The target is a DUF4440 domain-containing protein from an unclassified Geomicrobium.

Target sequence: MEEVWQAVEAFRKDMNSGDVERINAWVSDAFVGYFGYYDDVAYRIYNGEEYRSDNIQTFQSYEGKRVEFRYTDLKTSLRKPDELILTATIDFHLDSQLLTTVLAVEVFKKEQAGWMLYRQHMEHFA

Starting minibinder, 66 residues: MMTEEQQMELLYQLILSDEHPDEEIEIPGTGRTMTGREAVRLFREAYRQADSREAALRAFERAVRA

In silico complex, binder last:
């Protein structure tokens, strides 16, 4: 229990650092992400390698700017000893400007190397 | 009216539904079943008209029970 809370806190800290190498280190090799940013009907689906590659380009575009992901209405459920579900409204700020707000569901799974980001599901509010 | 635990279970089932869209799931607290594909479709329709997770889940529940 304490270990998984520390992992979630560490993940959020790394996300807010904007350091893509730290962020990508969380991404499980079995990761699948479902992103509703691009189409109201279909998700854009990324595996772990595609997601890591997309993160490199994305955080390069933020170079020199302050990145902040504010989790609000955060709820968690430990479904199994090795599997945590997290849901939140995430407000993304760049240089203190709110750029987007998403509904997020994230799944963390404990693997050999530790807790890893295993699934991510994102919707923009209309 | 879904409880918080039922809402967390639903969100988890929706993730699984993207992986297995033709499998039937039971919507927590409603007694209704549908394919994962249909559940995701209803949720995304409810979500597009909502301004919070709670509003989206409430609208989804109404659509399921209709």
């Amino acid at each position: 229990m304490e270990e998984v809370w520390q992992a979630v806190e560490a993940f959020r800290k790394d996300m807010n650092s904007g350091d893509v190498e730290r962020i990508n280190a969380w991404v499980s090799d079995a990761f699948v992400g479902y992103f509703g940013y691009y189409d109201d009907v279909a998700y854009r689906i990324y595996n772990g390698e595609e997601y890591r590659s997309d993160n490199i380009q994305t955080f390069q575009s933020y170079e020199g700017k302050r990145v902040e992901f504010r989790y609000t209405d955060l709820k968690t459920s430990l479904r199994k000893p090795d599997e945590l579900i997290l849901t939140a409204t995430i407000d993304f700020h760049l240089d203190s400007q709110l750029l987007t707000t998403v509904l997020a569901v994230e799944v963390f799974k404990k693997e050999q190397a530790g807790w890893m980001l295993y699934r991510q599901h994102m919707e923009h509010f209309a | 009216m879904m409880t918080e635990e039922q809402q967390m279970e639903l969100l988890y089932q929706l993730i699984l539904s993207d992986e297995h869209p033709d499998e039937e799931i039971e919507i927590p607290g409603t007694g209704r079943t549908m394919t994962g594909r249909e559940a995701v479709r209803l949720f995304r329709e409810a979500y597009r008209q909502a301004d919070s997770r709670e509003a989206a889940l409430r609208a989804f529940e109404r659509a399921v029970r209709a």

All structures and binding outcomes here are computed predictions, with no measurements behind them.

The first design changes binder Glu19 to Asp, Tyr47 to Gln and Asp51 to Asn. Predicted binding is weaker than for the parent (the best design so far, here the starting one), and no reliable pose emerges. The parent's Glu19 forms a salt bridge with target Arg119, while Tyr47, in helix 2, lies against target Leu103 and Glu123 to Phe125, hydrogen-bonding to that stretch's backbone. Shorter side chains may reach neither site well.

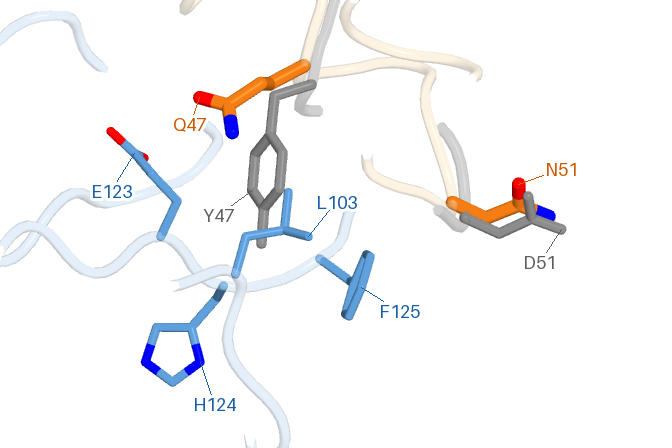
Tyr47 to Gln and Asp51 to Asn near target Leu103 and Phe125, with old side chains gray, new ones orange and target residues blue. These views use one predicted model apiece and draw its polar contacts as dashes; the text counts only contacts that most of the models share.

Changing Glu19 to Leu and Arg53 to Asp probably impairs binding severely. The complex cannot be placed with confidence. The parent's Arg53, in helix 3, pairs with target Asp73, so an aspartate there would replace attraction with repulsion. Leu19 also cannot keep the bridge to target Arg119.

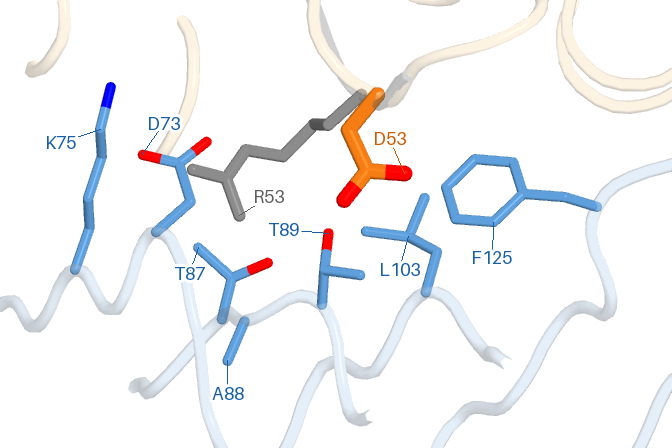
Arg53 to Asp, overlaid on the parent's pose, near target Asp73 and Thr87.

With Tyr12 to Leu, Arg48 to Thr and Glu54 to Asp, modelled binding worsens. The pose is uncertain. The parent's Tyr12, in helix 1, covers target Arg79, Glu83 and Ile85, and Arg48 hydrogen-bonds to the backbone of target Asp40. Losing their reach is a likelier cause than changing Glu54, which has no stable contact.

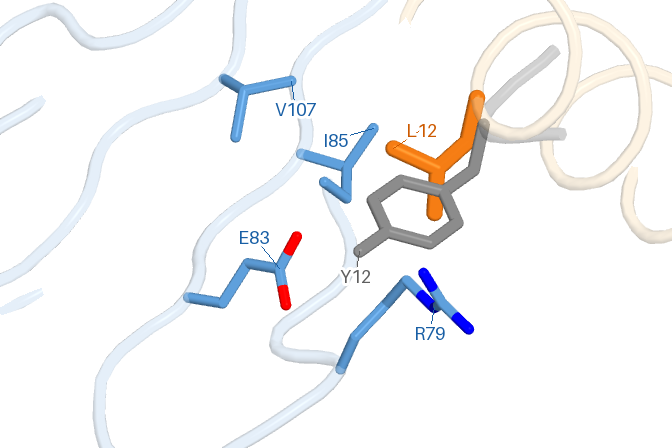
Tyr12 to Leu near target Arg79, Glu83 and Ile85.

Binding after Asp51 to Asn and Arg53 to His is predicted to be about the same. His53 gives up the salt bridge to target Asp73 but still rests on Thr87 and Leu103, and hydrogen-bonds to the backbone of Ala88 and Ala104, which may compensate. Binder Asn51 stays peripheral. The parent is retained.

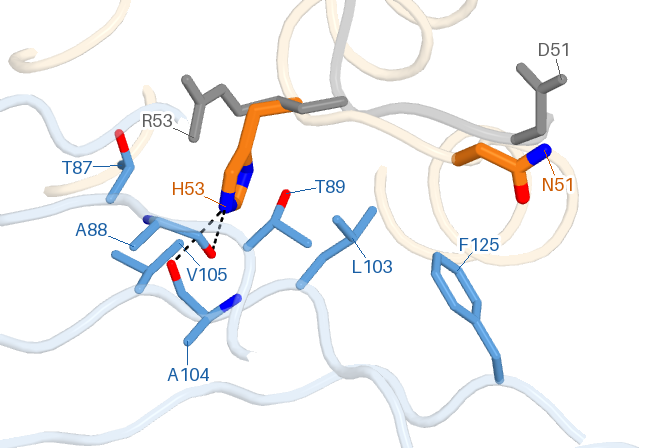
Arg53 to His and Asp51 to Asn near target Thr87, Ala88, Leu103 and Ala104.

In the variant with Tyr12 to Asp and Glu19 to Leu, the binder's predicted hold is much weaker. No dependable pose results. Asp12 would put a negative charge beside target Glu83 and Ile85, where a ring packed before, and Leu19 again removes the partner of target Arg119.

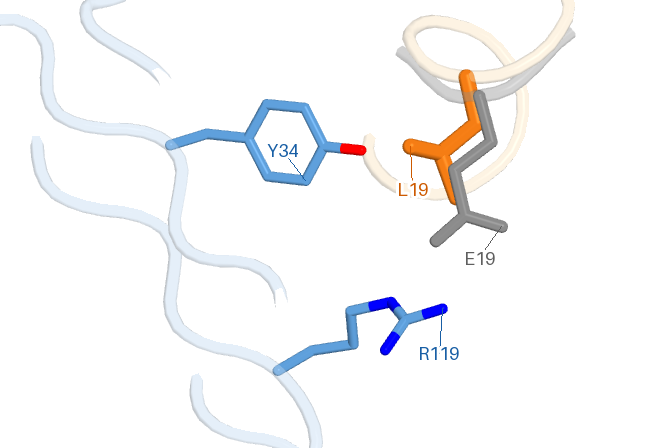
Glu19 to Leu, overlaid on the parent's pose, near target Tyr34 and Arg119.

Changing Met8 to Tyr, Glu9 to Ala and Ser52 to Gln brings a large predicted loss. The binding mode is unresolved. In helix 1 of the parent, flexible Met8 fits against target Lys75, Thr76 and Thr87, where a rigid ring may not, and Glu9 pairs with target Arg79. Binder Ser52 only grazes the target.

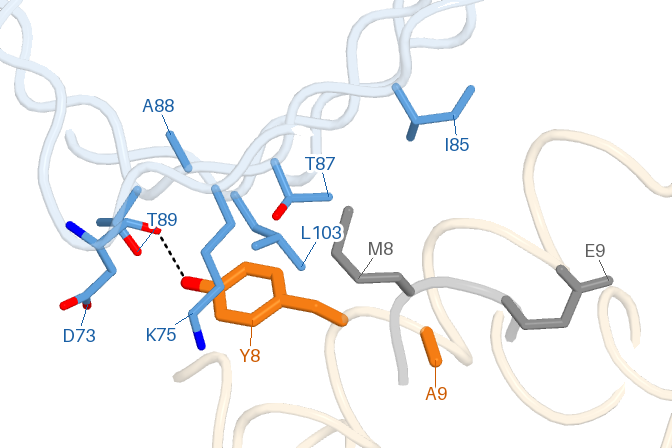
Met8 to Tyr and Glu9 to Ala near target Lys75, Ile85 and Thr87.

For Met8 to Tyr, Glu9 to Trp and Tyr47 to Thr, severe impairment is probable. Again the pose is unreliable. Besides disturbing the same helix 1 contacts, this design leaves a short side chain where a ring spanned target Leu103 and Phe125. Any of these could be responsible.

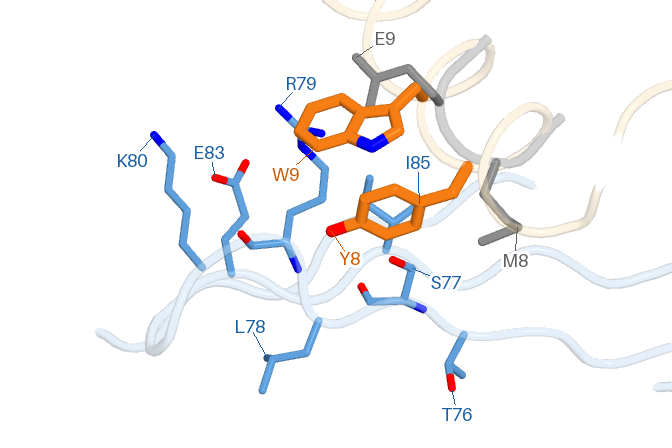
Met8 to Tyr and Glu9 to Trp, overlaid on the parent's pose, near target Ser77 and Arg79.

With Glu4 to Arg and Ala50 to Val, modelled binding worsens sharply. No convincing complex forms. Glu4, early in helix 1, pairs with target Lys75, which an arginine would probably repel. Binder Ala50, in a loop, only brushes target Phe125 and Ala126, though valine might crowd them.

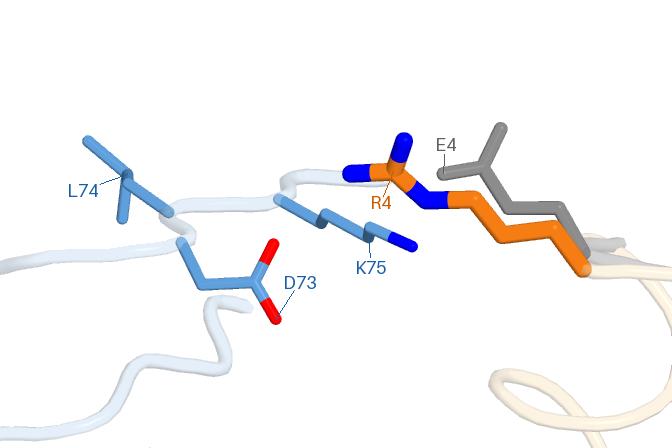
Glu4 to Arg, overlaid on the parent's pose, near target Lys75.

Binding after Glu19 to Tyr, Val40 to Ala and Arg53 to His is predicted to be much weaker. The pose is undefined. Since His53 is tolerated alongside Asn51, suspicion falls on the lost bridge to target Arg119 or on shrinking binder Val40, which lightly touches target Tyr43.

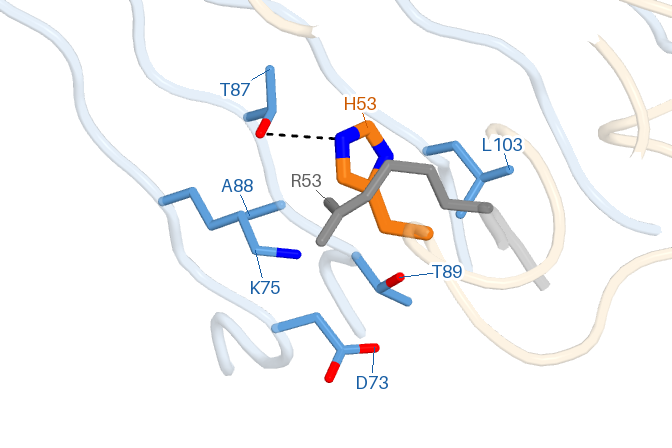
Arg53 to His near target Asp73, Thr87 and Leu103.

In the variant with Glu9 to Leu and Glu54 to Leu, the computed hold is weaker. Placement is uncertain. Leu9 cannot form the salt bridge with target Arg79, while binder position 54 has no lasting contact to lose, so any effect there is probably indirect.

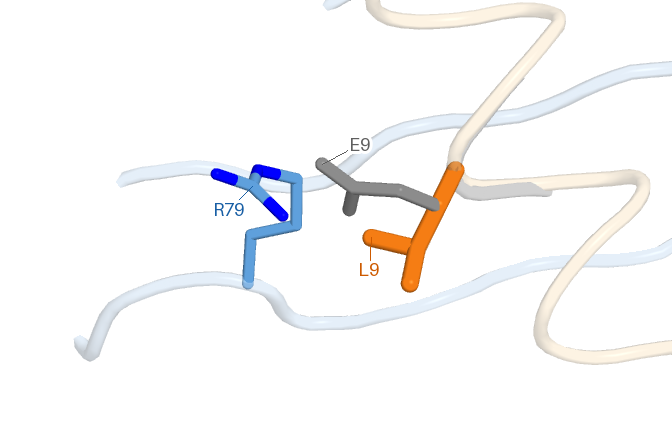
Glu9 to Leu, overlaid on the parent's pose, near target Arg79.

Changing Tyr12 to Trp and Tyr47 to Phe makes little predicted difference. Trp12 loses the hydrogen bond to target Glu83 but extends its packing to Val107. Phe47 keeps target Leu103 and Phe125 while losing the backbone hydrogen bonds. Both hydroxyls therefore appear dispensable, although gains and losses may cancel. The parent is retained.

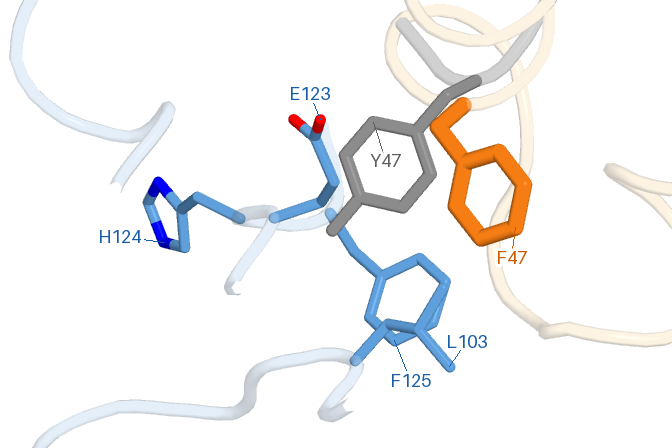
Tyr47 to Phe near target Leu103, His124 and Phe125.

For Leu11 to Tyr, Tyr47 to Met and Asp51 to Pro, a large improvement is probable. Tyr11, in helix 1, covers target Thr87 and Val105, as leucine did. Met47 packs against target Leu103, Glu123 and Phe125, and the backbones of binder Met47 and Ala50 now hydrogen-bond to that of target Ala126. Pro51 hardly contacts the target but may stiffen the binder loop. The contributions cannot be separated, and this design becomes the parent.

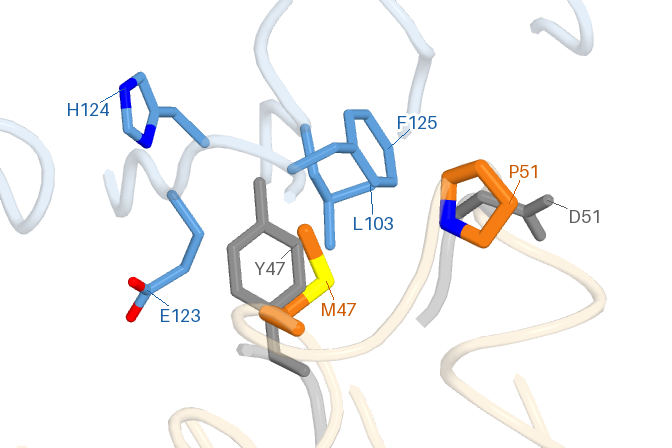
Tyr47 to Met and Asp51 to Pro near target Leu103, Glu123 and Phe125.

With Glu9 to Trp and Met47 to Leu, modelled binding worsens greatly. Leu47 keeps the contacts of methionine, whereas Trp9 loses the bridge to target Arg79 and finds no stable replacement. Binder Tyr12 and Arg53 also lose some packing. This points toward position 9, but the contacts hardly explain so large a drop.

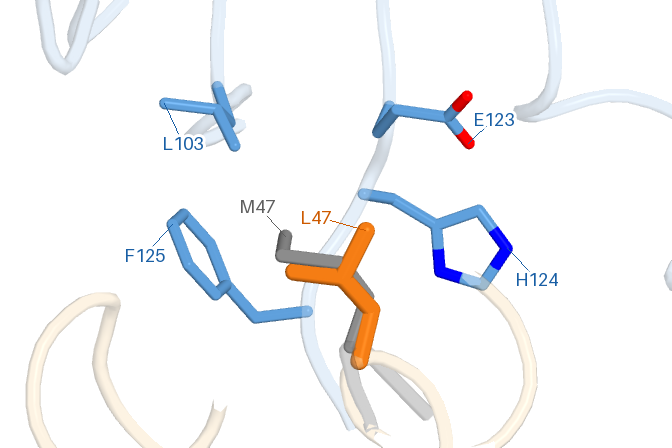
Met47 to Leu near target Leu103, Glu123 and Phe125.

Binding after Asp18 to Glu and Arg48 to Tyr is predicted to be much weaker. Glu18, in helix 1, packs against target Tyr34 and Tyr43 but lacks the aspartate's hydrogen bond to His121. Tyr48 rests on target Asp39 instead of bonding to the Asp40 backbone, and binder Met47 loses its bond to target Ala126. This acidic target loop may suit arginine better.

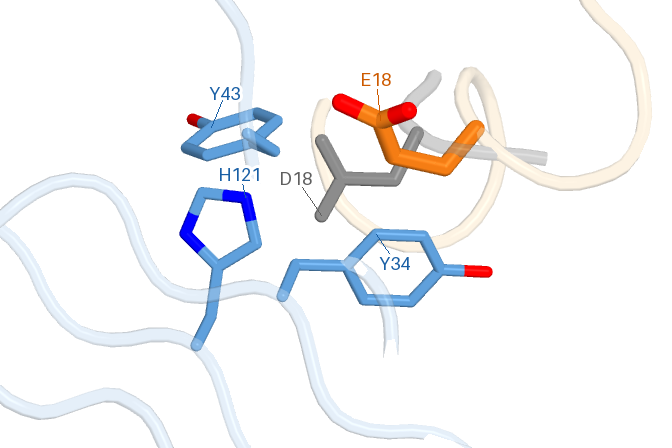
Asp18 to Glu near target Tyr34, Tyr43 and His121.

In the variant with Met8 to Arg and Ser52 to Leu, the predicted hold is far weaker. No trustworthy pose remains. The parent's Met8 lies along target Lys75 to Ser77, Ile85 and Thr87, where arginine would bring a positive charge close to the lysine. Binder Ser52, at the margin, seems less likely to matter.

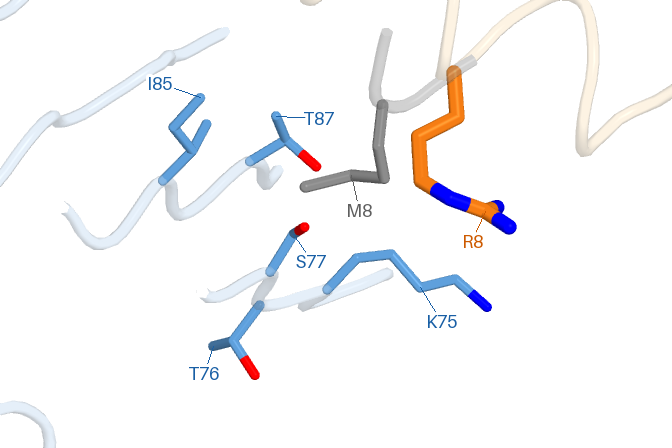
Met8 to Arg near target Lys75, Ile85 and Thr87.

Changing Asp18 to Leu and Arg53 to Lys brings a large predicted gain. Leu18 trades the hydrogen bond to target His121 for packing against Tyr34, Tyr43 and His121, a ring-lined patch that plausibly prefers a nonpolar partner. Lys53 keeps the bonds to target Asp73 and Thr87 without arginine's close approach to the like-charged Lys75. Binder Tyr11, Tyr12 and Ile15 also gain packing. Neither change is tested alone, and both are carried forward.

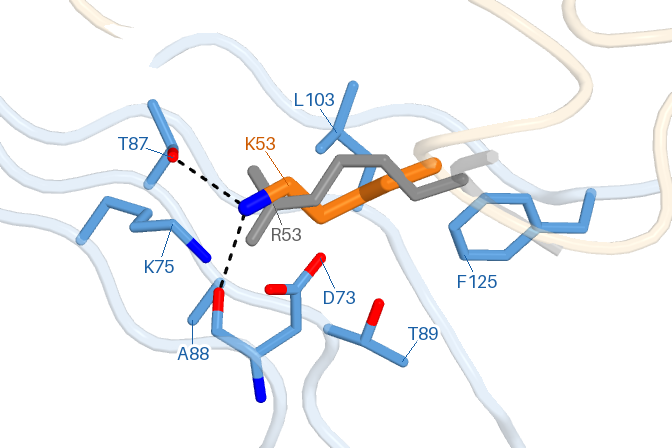
Arg53 to Lys near target Asp73, Lys75 and Thr87.

This last design is the best overall, with a confidently modelled interface and far stronger predicted binding than the start. It carries Tyr11, Leu18, Met47, Pro51 and Lys53.

Final sequence: MMTEEQQMELYYQLILSLEHPDEEIEIPGTGRTMTGREAVRLFREAMRQAPSKEAALRAFERAVRA

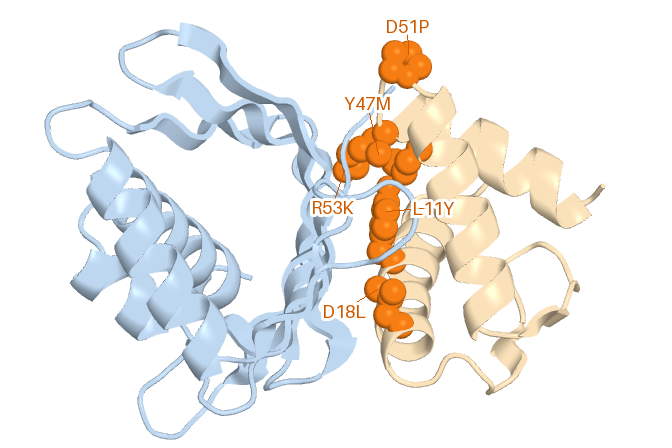
The final complex, with the target pale blue, the binder pale orange and the changed side chains as orange spheres.

The predictions favor a binder that covers the target's strands with large, uncharged side chains: Met8 on target Ile85 and Thr87, Tyr11 on Leu103 and Val105, an aromatic residue at 12 on Ile85 and Val107, and Ile15 and Leu18 around His121. Binder Phe43 and Met47 share target Leu103, and the backbone at 47 and 50 bonds to target Ala126, with Pro51 following.

Around this packing, the favored charges complement the target: binder Glu19 pairs with target Arg119, Arg44 with Glu123 and Lys53 with Asp73, while Arg44 and Arg48 bond to the backbone of the acidic loop. Binder Glu4 and Glu9 seem worth keeping, although their salt bridges are absent from the final model. The predictions disfavor arginine at 4 or 8, aspartate at 12 or 53, tyrosine at 8, smaller polar residues at 47, and replacing Glu19 or Arg48. Each of these is an inference from changes made in combination.